# Substitutions in a minibinder against an anti-sigma factor antagonist

The target was an anti-sigma factor antagonist from the bacterial family Pseudonocardiaceae. Its binding site combined a helical face with a neighboring loop, presenting both hydrophobic and polar side chains.

Target sequence: MTEHTTGRVTTTELDDGLLLVHVSGSLDAASHRPVAAELNALFERRPPSMVLDLREVDFMGSAGIALLINAKHRAGRLGTPFAVVADSRSVLRPLQISQVDGALPVHPTVDAAVAAVRLVST

Starting minibinder, 67 residues: MTDEERRRIERQIIDKLEAIEEMTDPDAIAEAFAAALDLRELLAGYPGSVRRADRHLRRVVRRYLIR

Every structure here is a prediction, and the outcomes were computed from those structures rather than measured.

The binder's second and third helices faced the site. In each trial, a script made substitutions in the parent sequence, the best design up to that point. All substitutions were in the binder.

## Trial 1: leucine 37 to glutamine, aspartate 54 to histidine, arginine 58 to valine

The predicted verdict on these substitutions was reduced binding. In the parent, Leu37 on helix 2 rested against the target's Ser62, Ile65 and Ser98, while Asp54 and Arg58 on helix 3 lay against its Gln99. The variant could not be placed reliably, leaving its contacts unknown. Polar glutamine may have been a poor partner for Ile65, but any of the substitutions could have been responsible. None was kept.

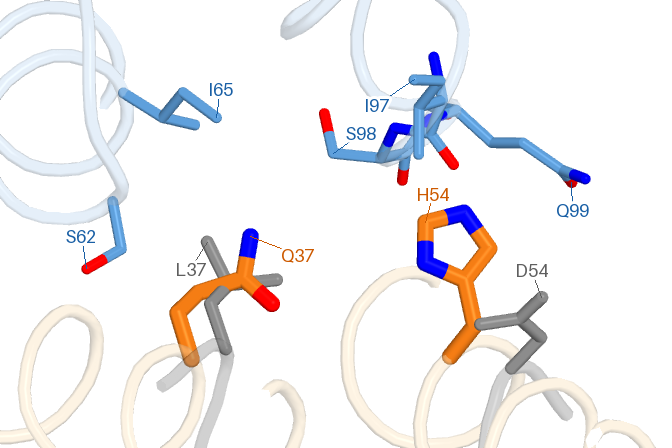
Leucine 37 to glutamine and aspartate 54 to histidine near the target's Ser62, Ile65 and Gln99, with old side chains gray, new ones orange and target residues blue. Throughout, dashed lines are the polar contacts of just the one model drawn; the text follows the consensus of the predictions, so the two can differ.

## Trial 2: aspartate 38 to tyrosine

With Tyr38 installed, the design was predicted to be an inferior binder. Asp38, on helix 2, had hydrogen-bonded to the target's Ser62, and the variant had no dependable pose. A compact carboxylate readily accepts a bond from serine, whereas tyrosine's long ring probably put its hydroxyl out of position. Aspartate stayed.

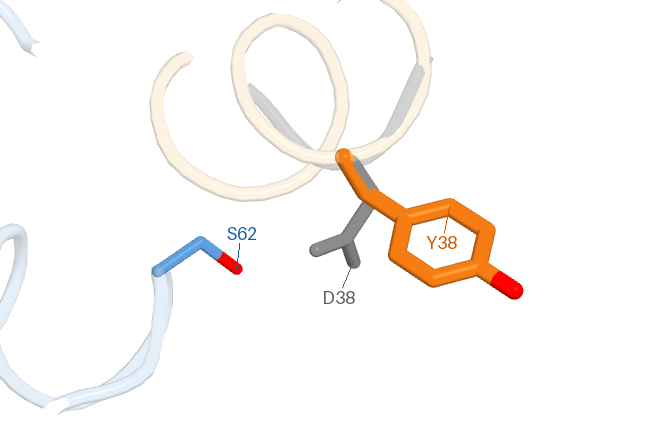
Aspartate 38 to tyrosine, overlaid on the parent's pose beside the target's Ser62.

## Trial 3: aspartate 3 to glutamate, alanine 30 to arginine, glutamate 41 to arginine

This variant showed poorer predicted binding and was dropped. Asp3 on helix 1 and Glu41 on helix 2 had made no consistent target contact, but Ala30 on helix 2 had sat against the target's Ala66. Two facing alanines leave little room, making the long, charged Arg30 the likeliest problem, although the uncertain model could not confirm this.

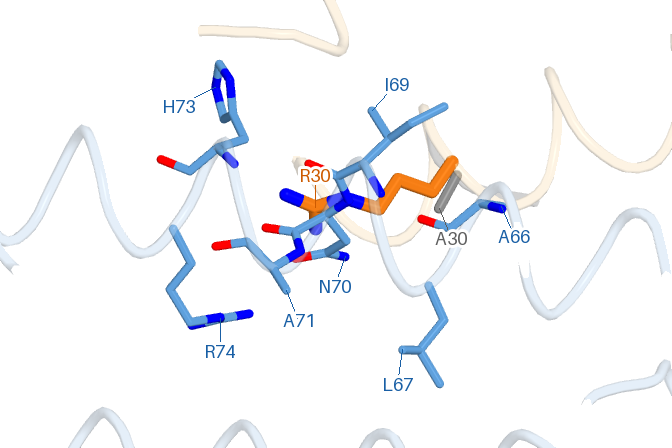
Alanine 30 to arginine, overlaid on the parent's pose near the target's Ala66, Ile69 and Asn70.

## Trial 4: aspartate 27 to glycine, alanine 30 to glycine, alanine 34 to methionine

The computed verdict on this helix 2 trio was weaker binding, so the parent stood. Asp27 had hydrogen-bonded to the target's Asn70, Ala30 had met Ala66, and Ala34 had met Ser62. No trustworthy complex emerged for the variant. The glycines removed side chains and may have loosened the helix, while methionine added bulk, and these effects could not be separated.

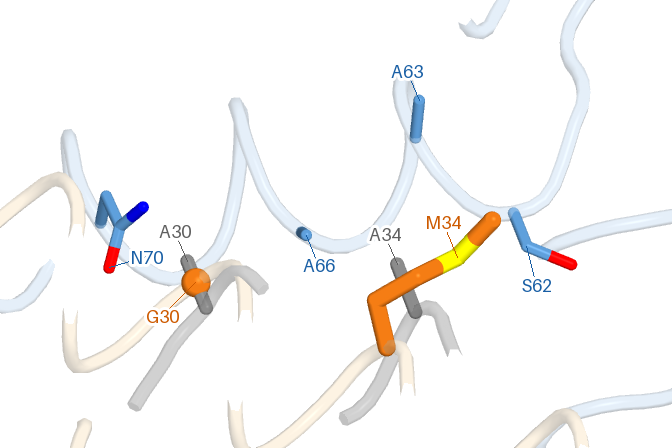
Alanine 34 to methionine and alanine 30 to glycine near the target's Ser62, Ala63 and Ala66.

## Trial 5: alanine 34 to glutamate, leucine 37 to lysine, aspartate 54 to tryptophan

With these installed, the design was expected to bind less well and was set aside. The original residues had touched the target's Ser62, Ile65, Ser98 and Gln99, but their replacements could not be located with confidence. Burying two new charges against an uncharged patch would plausibly be costly, though the large Trp54 may also have contributed.

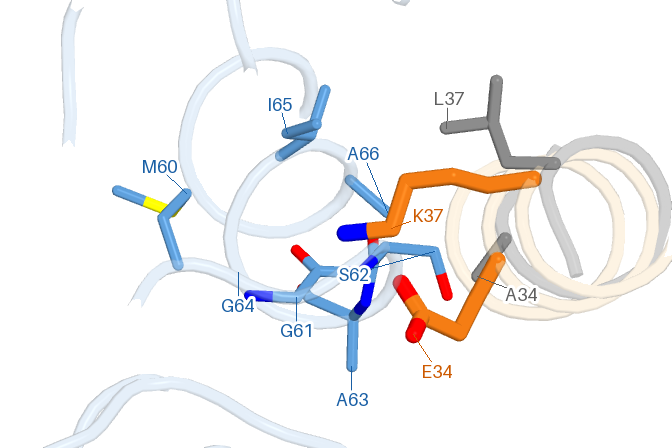
Leucine 37 to lysine and alanine 34 to glutamate, overlaid on the parent's pose near the target's Ser62 and Ile65.

## Trial 6: leucine 37 to histidine

The His37 variant showed poorer predicted binding. Leucine's fit against the target's Ser62, Ile65 and Ser98 gave way to an unresolved pose, this time through a single substitution. Together with the glutamine and lysine variants, this suggested that the patch suited a nonpolar side chain. Leucine stayed.

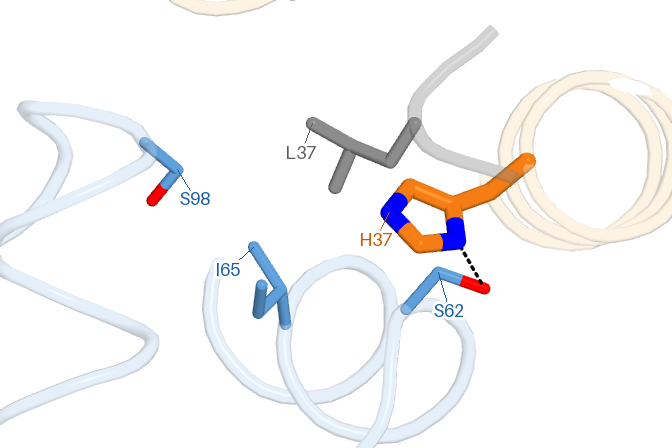
Leucine 37 to histidine beside the target's Ser62, Ile65 and Ser98.

## Trial 7: alanine 34 to leucine

The predicted verdict on Leu34 was reduced binding, and it was discarded. Alanine had fitted against the target's Ser62, whereas the variant found no convincing placement. Both residues are nonpolar and comfortable in helices, so leucine's size was the likely obstacle.

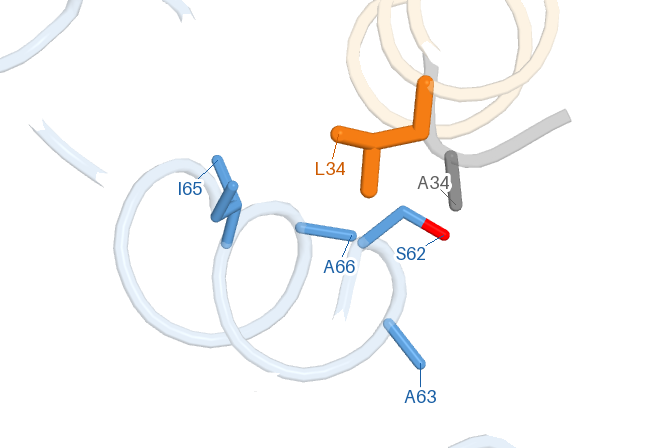
Alanine 34 to leucine near the target's Ser62, Ala63, Ile65 and Ala66.

## Trial 8: alanine 34 to glutamine

With Gln34 installed, the design was modelled as an inferior binder, and alanine stayed. Glutamine could in principle hydrogen-bond to the target's Ser62, but no reliable pose supported that. Nonpolar, charged and neutral polar replacements had now all appeared in weaker designs, and all were larger than alanine. Helix 2 probably needed a close approach here.

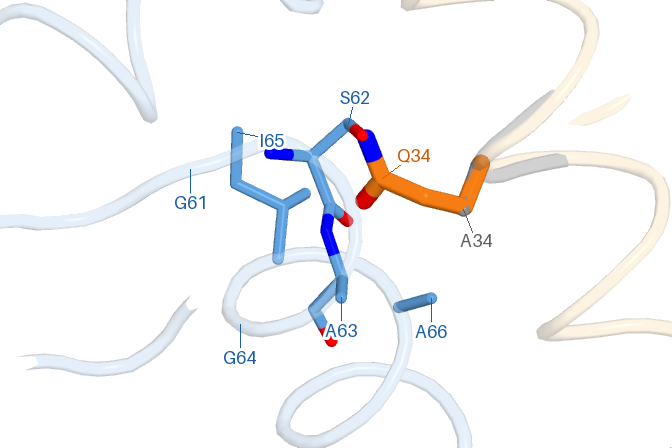
Alanine 34 to glutamine, overlaid on the parent's pose near the target's Ser62, Ala63 and Ala66.

## Trial 9: glutamate 31 to glutamine, phenylalanine 33 to methionine, arginine 40 to tryptophan

This helix 2 variant showed weaker computed binding and was not kept. Phe33 had lain against the target's Ile69 and Val100, Arg40 had grazed Ile97, and Glu31 had lacked a regular partner. The new arrangement was uncertain. Flexible methionine may have covered that hydrophobic pair less well than a broad ring, but it was never tested alone.

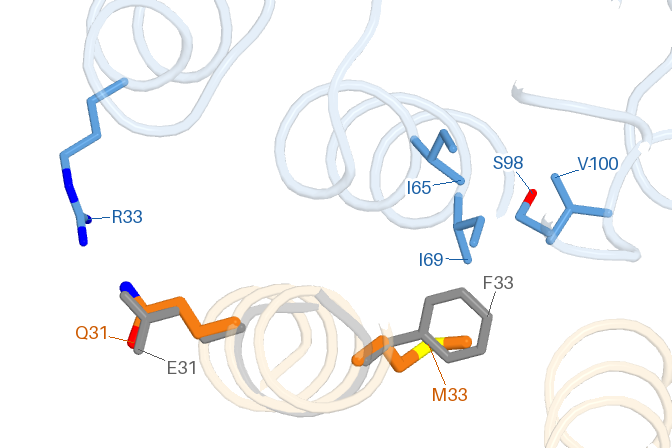
Phenylalanine 33 to methionine and glutamate 31 to glutamine, overlaid on the parent's pose near the target's Ile65, Ile69 and Val100.

## Trial 10: valine 50 to methionine, valine 61 to glutamate, leucine 65 to phenylalanine

The predicted verdict on these helix 3 substitutions was reduced binding, leaving the parent unchanged. Val50 had made no lasting target contact, Val61 had brushed the target's Gln99, Val100 and Ala103, and Leu65 had rested on Ile69. The variant's position could not be established. A charge at 61, beside largely nonpolar target residues, was one possible cause.

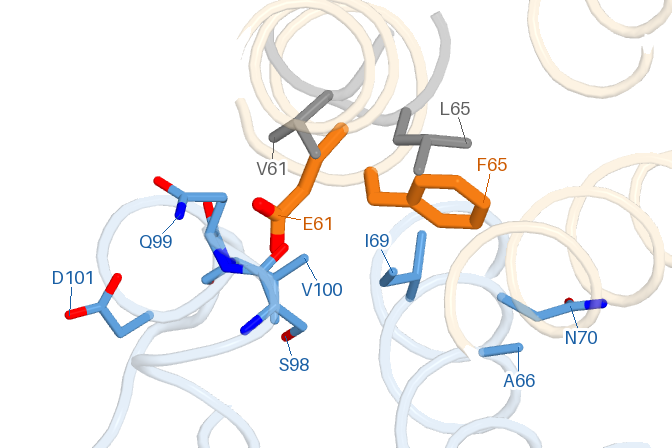
Valine 61 to glutamate and leucine 65 to phenylalanine, overlaid on the parent's pose near the target's Ile69, Gln99 and Val100.

## Trial 11: aspartate 27 to glutamate, glutamate 31 to asparagine

With Glu27 and Asn31 installed on helix 2, the design was predicted to be a superior binder and became the parent sequence. Asp27's hydrogen bond to the target's Asn70 dwindled to a glancing contact from glutamate, while Asn31 newly skimmed Ala66. The binder's Asp54 also lost its contact with the target's Gln99. These contacts did not explain the gain, and neither substitution could be credited alone.

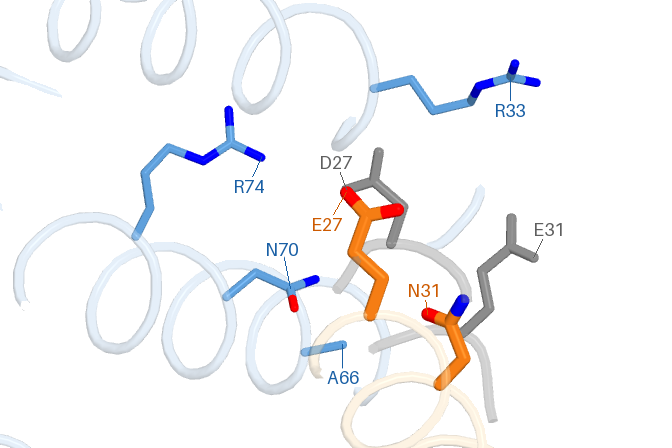
Aspartate 27 to glutamate and glutamate 31 to asparagine near the target's Ala66, Asn70 and Arg74.

## Trial 12: leucine 65 to phenylalanine

The Phe65 variant showed better predicted binding and was carried forward. Phenylalanine kept leucine's contact with the target's Ile69 and added a backbone hydrogen bond to Lys72. Elsewhere, the binder's Asp54 gained a backbone hydrogen bond with the target's Gln99, and Phe33 lost contact with Ile65.

A side chain cannot supply a backbone bond directly, so the larger ring may have reseated the end of helix 3. Its earlier appearance in a weaker design, in trial 10, probably reflected the accompanying substitutions or the different parent.

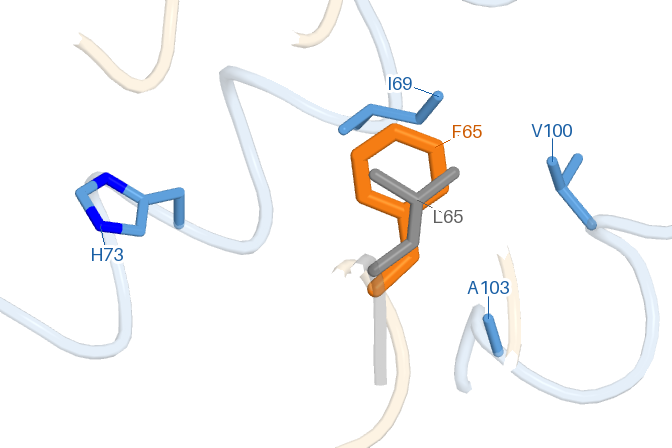
Leucine 65 to phenylalanine near the target's Ile69, His73, Val100 and Ala103.

## Trial 13: arginine 8 to glutamate, alanine 44 to glutamate, isoleucine 66 to alanine

The computed verdict on this set was improved binding, making it the new parent. Position 8 on helix 1 and position 44 in a loop had no stable target contact before or after. In the binder's tail, Ile66 had leaned on the target's Ala103, whereas alanine only grazed Ala103 and Lys72. The binder's Arg40 now settled against Ile97, while Asp54's backbone bond disappeared. A smaller tail residue might have let the helices shift, but the added negative charge could also have mattered.

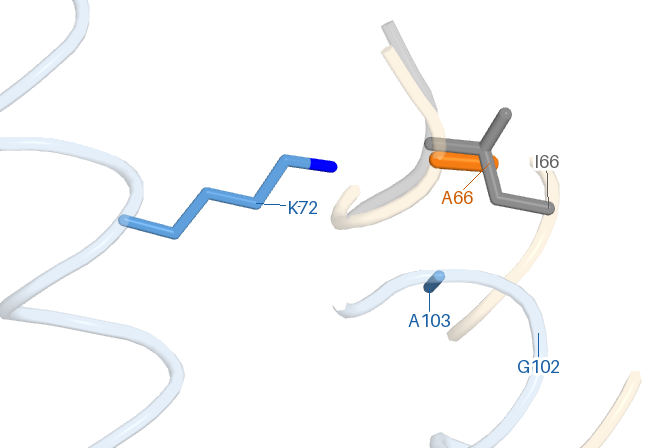
Isoleucine 66 to alanine near the target's Lys72, Gly102 and Ala103.

## Trial 14: leucine 37 to phenylalanine

With Phe37 installed, the design was predicted to be a far weaker binder and was rejected. The ring kept leucine's contacts with the target's Ile65 and Ser98 but exchanged Ser62 for Ile69. The binder's Phe33 lost Ser98 and Val100, and Phe65 lost its backbone bond to Lys72. New contacts from Arg58 to Gln99, and from Phe65 to Lys72 and Ala103, did not compensate.

The ring probably crowded Phe33, one helical turn away. Position 37 thus seemed to need leucine's shape as well as its hydrophobicity.

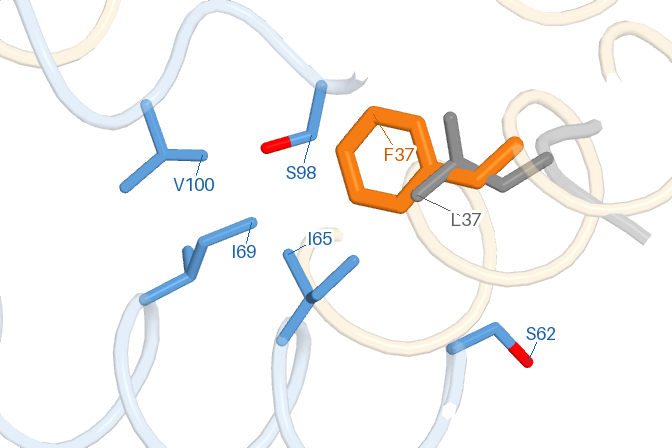
Leucine 37 to phenylalanine among the target's Ser62, Ile65, Ile69, Ser98 and Val100.

## Trial 15: histidine 56 to tyrosine

The Tyr56 variant showed essentially unchanged predicted binding and was not adopted. Neither residue at this helix 3 position consistently reached the target. The binder's Asp54 regained its backbone bond with the target's Gln99, suggesting that this bond alone counted for little.

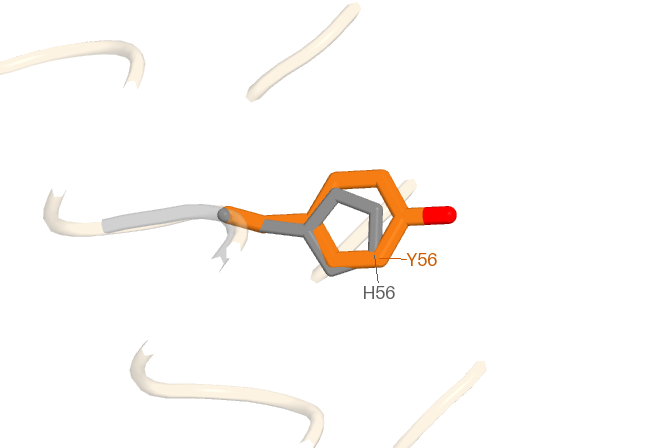
Histidine 56 to tyrosine, with no target residue close enough to be drawn.

## Trial 16: isoleucine 13 to alanine, tyrosine 46 to phenylalanine, leucine 57 to isoleucine

The predicted verdict on these substitutions was improved binding, and all were kept. Position 13 on helix 1 and position 46 in a loop remained without steady partners on the target. On helix 3, Leu57 had only skimmed the target's Gln99 in this parent, whereas isoleucine sat firmly against it. Asp54's backbone bond returned, and Phe33 lost contact with Ser98. Isoleucine branches closer to the backbone and may have fitted Gln99 better, though no variant isolated it.

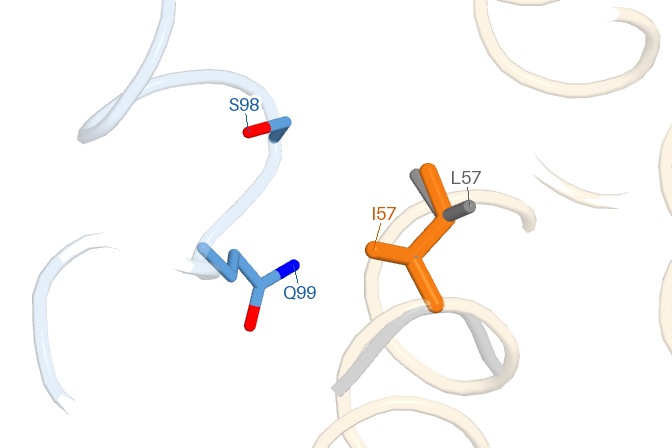
Leucine 57 to isoleucine beside the target's Ser98 and Gln99.

## The final design

The best design came from trial 16 and also carried the substitutions of trials 11, 12 and 13. It was predicted to bind far better than the starting design, with a confidently modelled interface.

Final sequence: MTDEERREIERQAIDKLEAIEEMTDPEAIANAFAAALDLRELLEGFPGSVRRADRHIRRVVRRYFAR

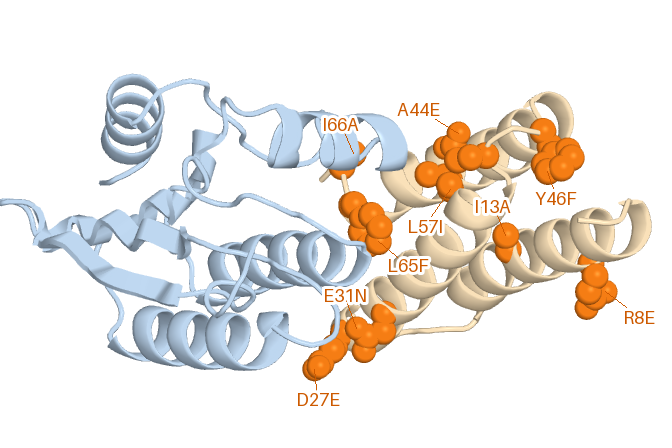
The final complex, with the target pale blue, the binder pale orange and side chains that differ from the start as orange spheres.

## What this target wants from a binder

The predictions favored a closely fitted, mostly nonpolar face on helix 2. The binder's Phe33 covered the target's Ile69 and Val100, and Leu37 met Ser62, Ile65 and Ser98. Small residues let the helix approach, with Ala30 against Ala66 and Ile69, and Ala34 against Ser62. Asp38 supplied a short hydrogen-bond acceptor for Ser62, while Pro26 and Arg40 flanked this face at the target's His73 and Ile97.

On helix 3, they favored the aromatic Phe65 against the target's Ile69, with branched, nonpolar Ile57 and Val61 along the Gln99 loop. Backbone hydrogen bonds linked the binder's Phe65 and Arg67 to the target's Lys72, and Asp54 to Gln99.

The models argued most clearly against enlarging position 34, putting a polar or aromatic residue at 37, or replacing Asp38 with tyrosine. Evidence against arginine or glycine at 30, methionine at 33 and a charge at 61 was weaker, because each came with other substitutions.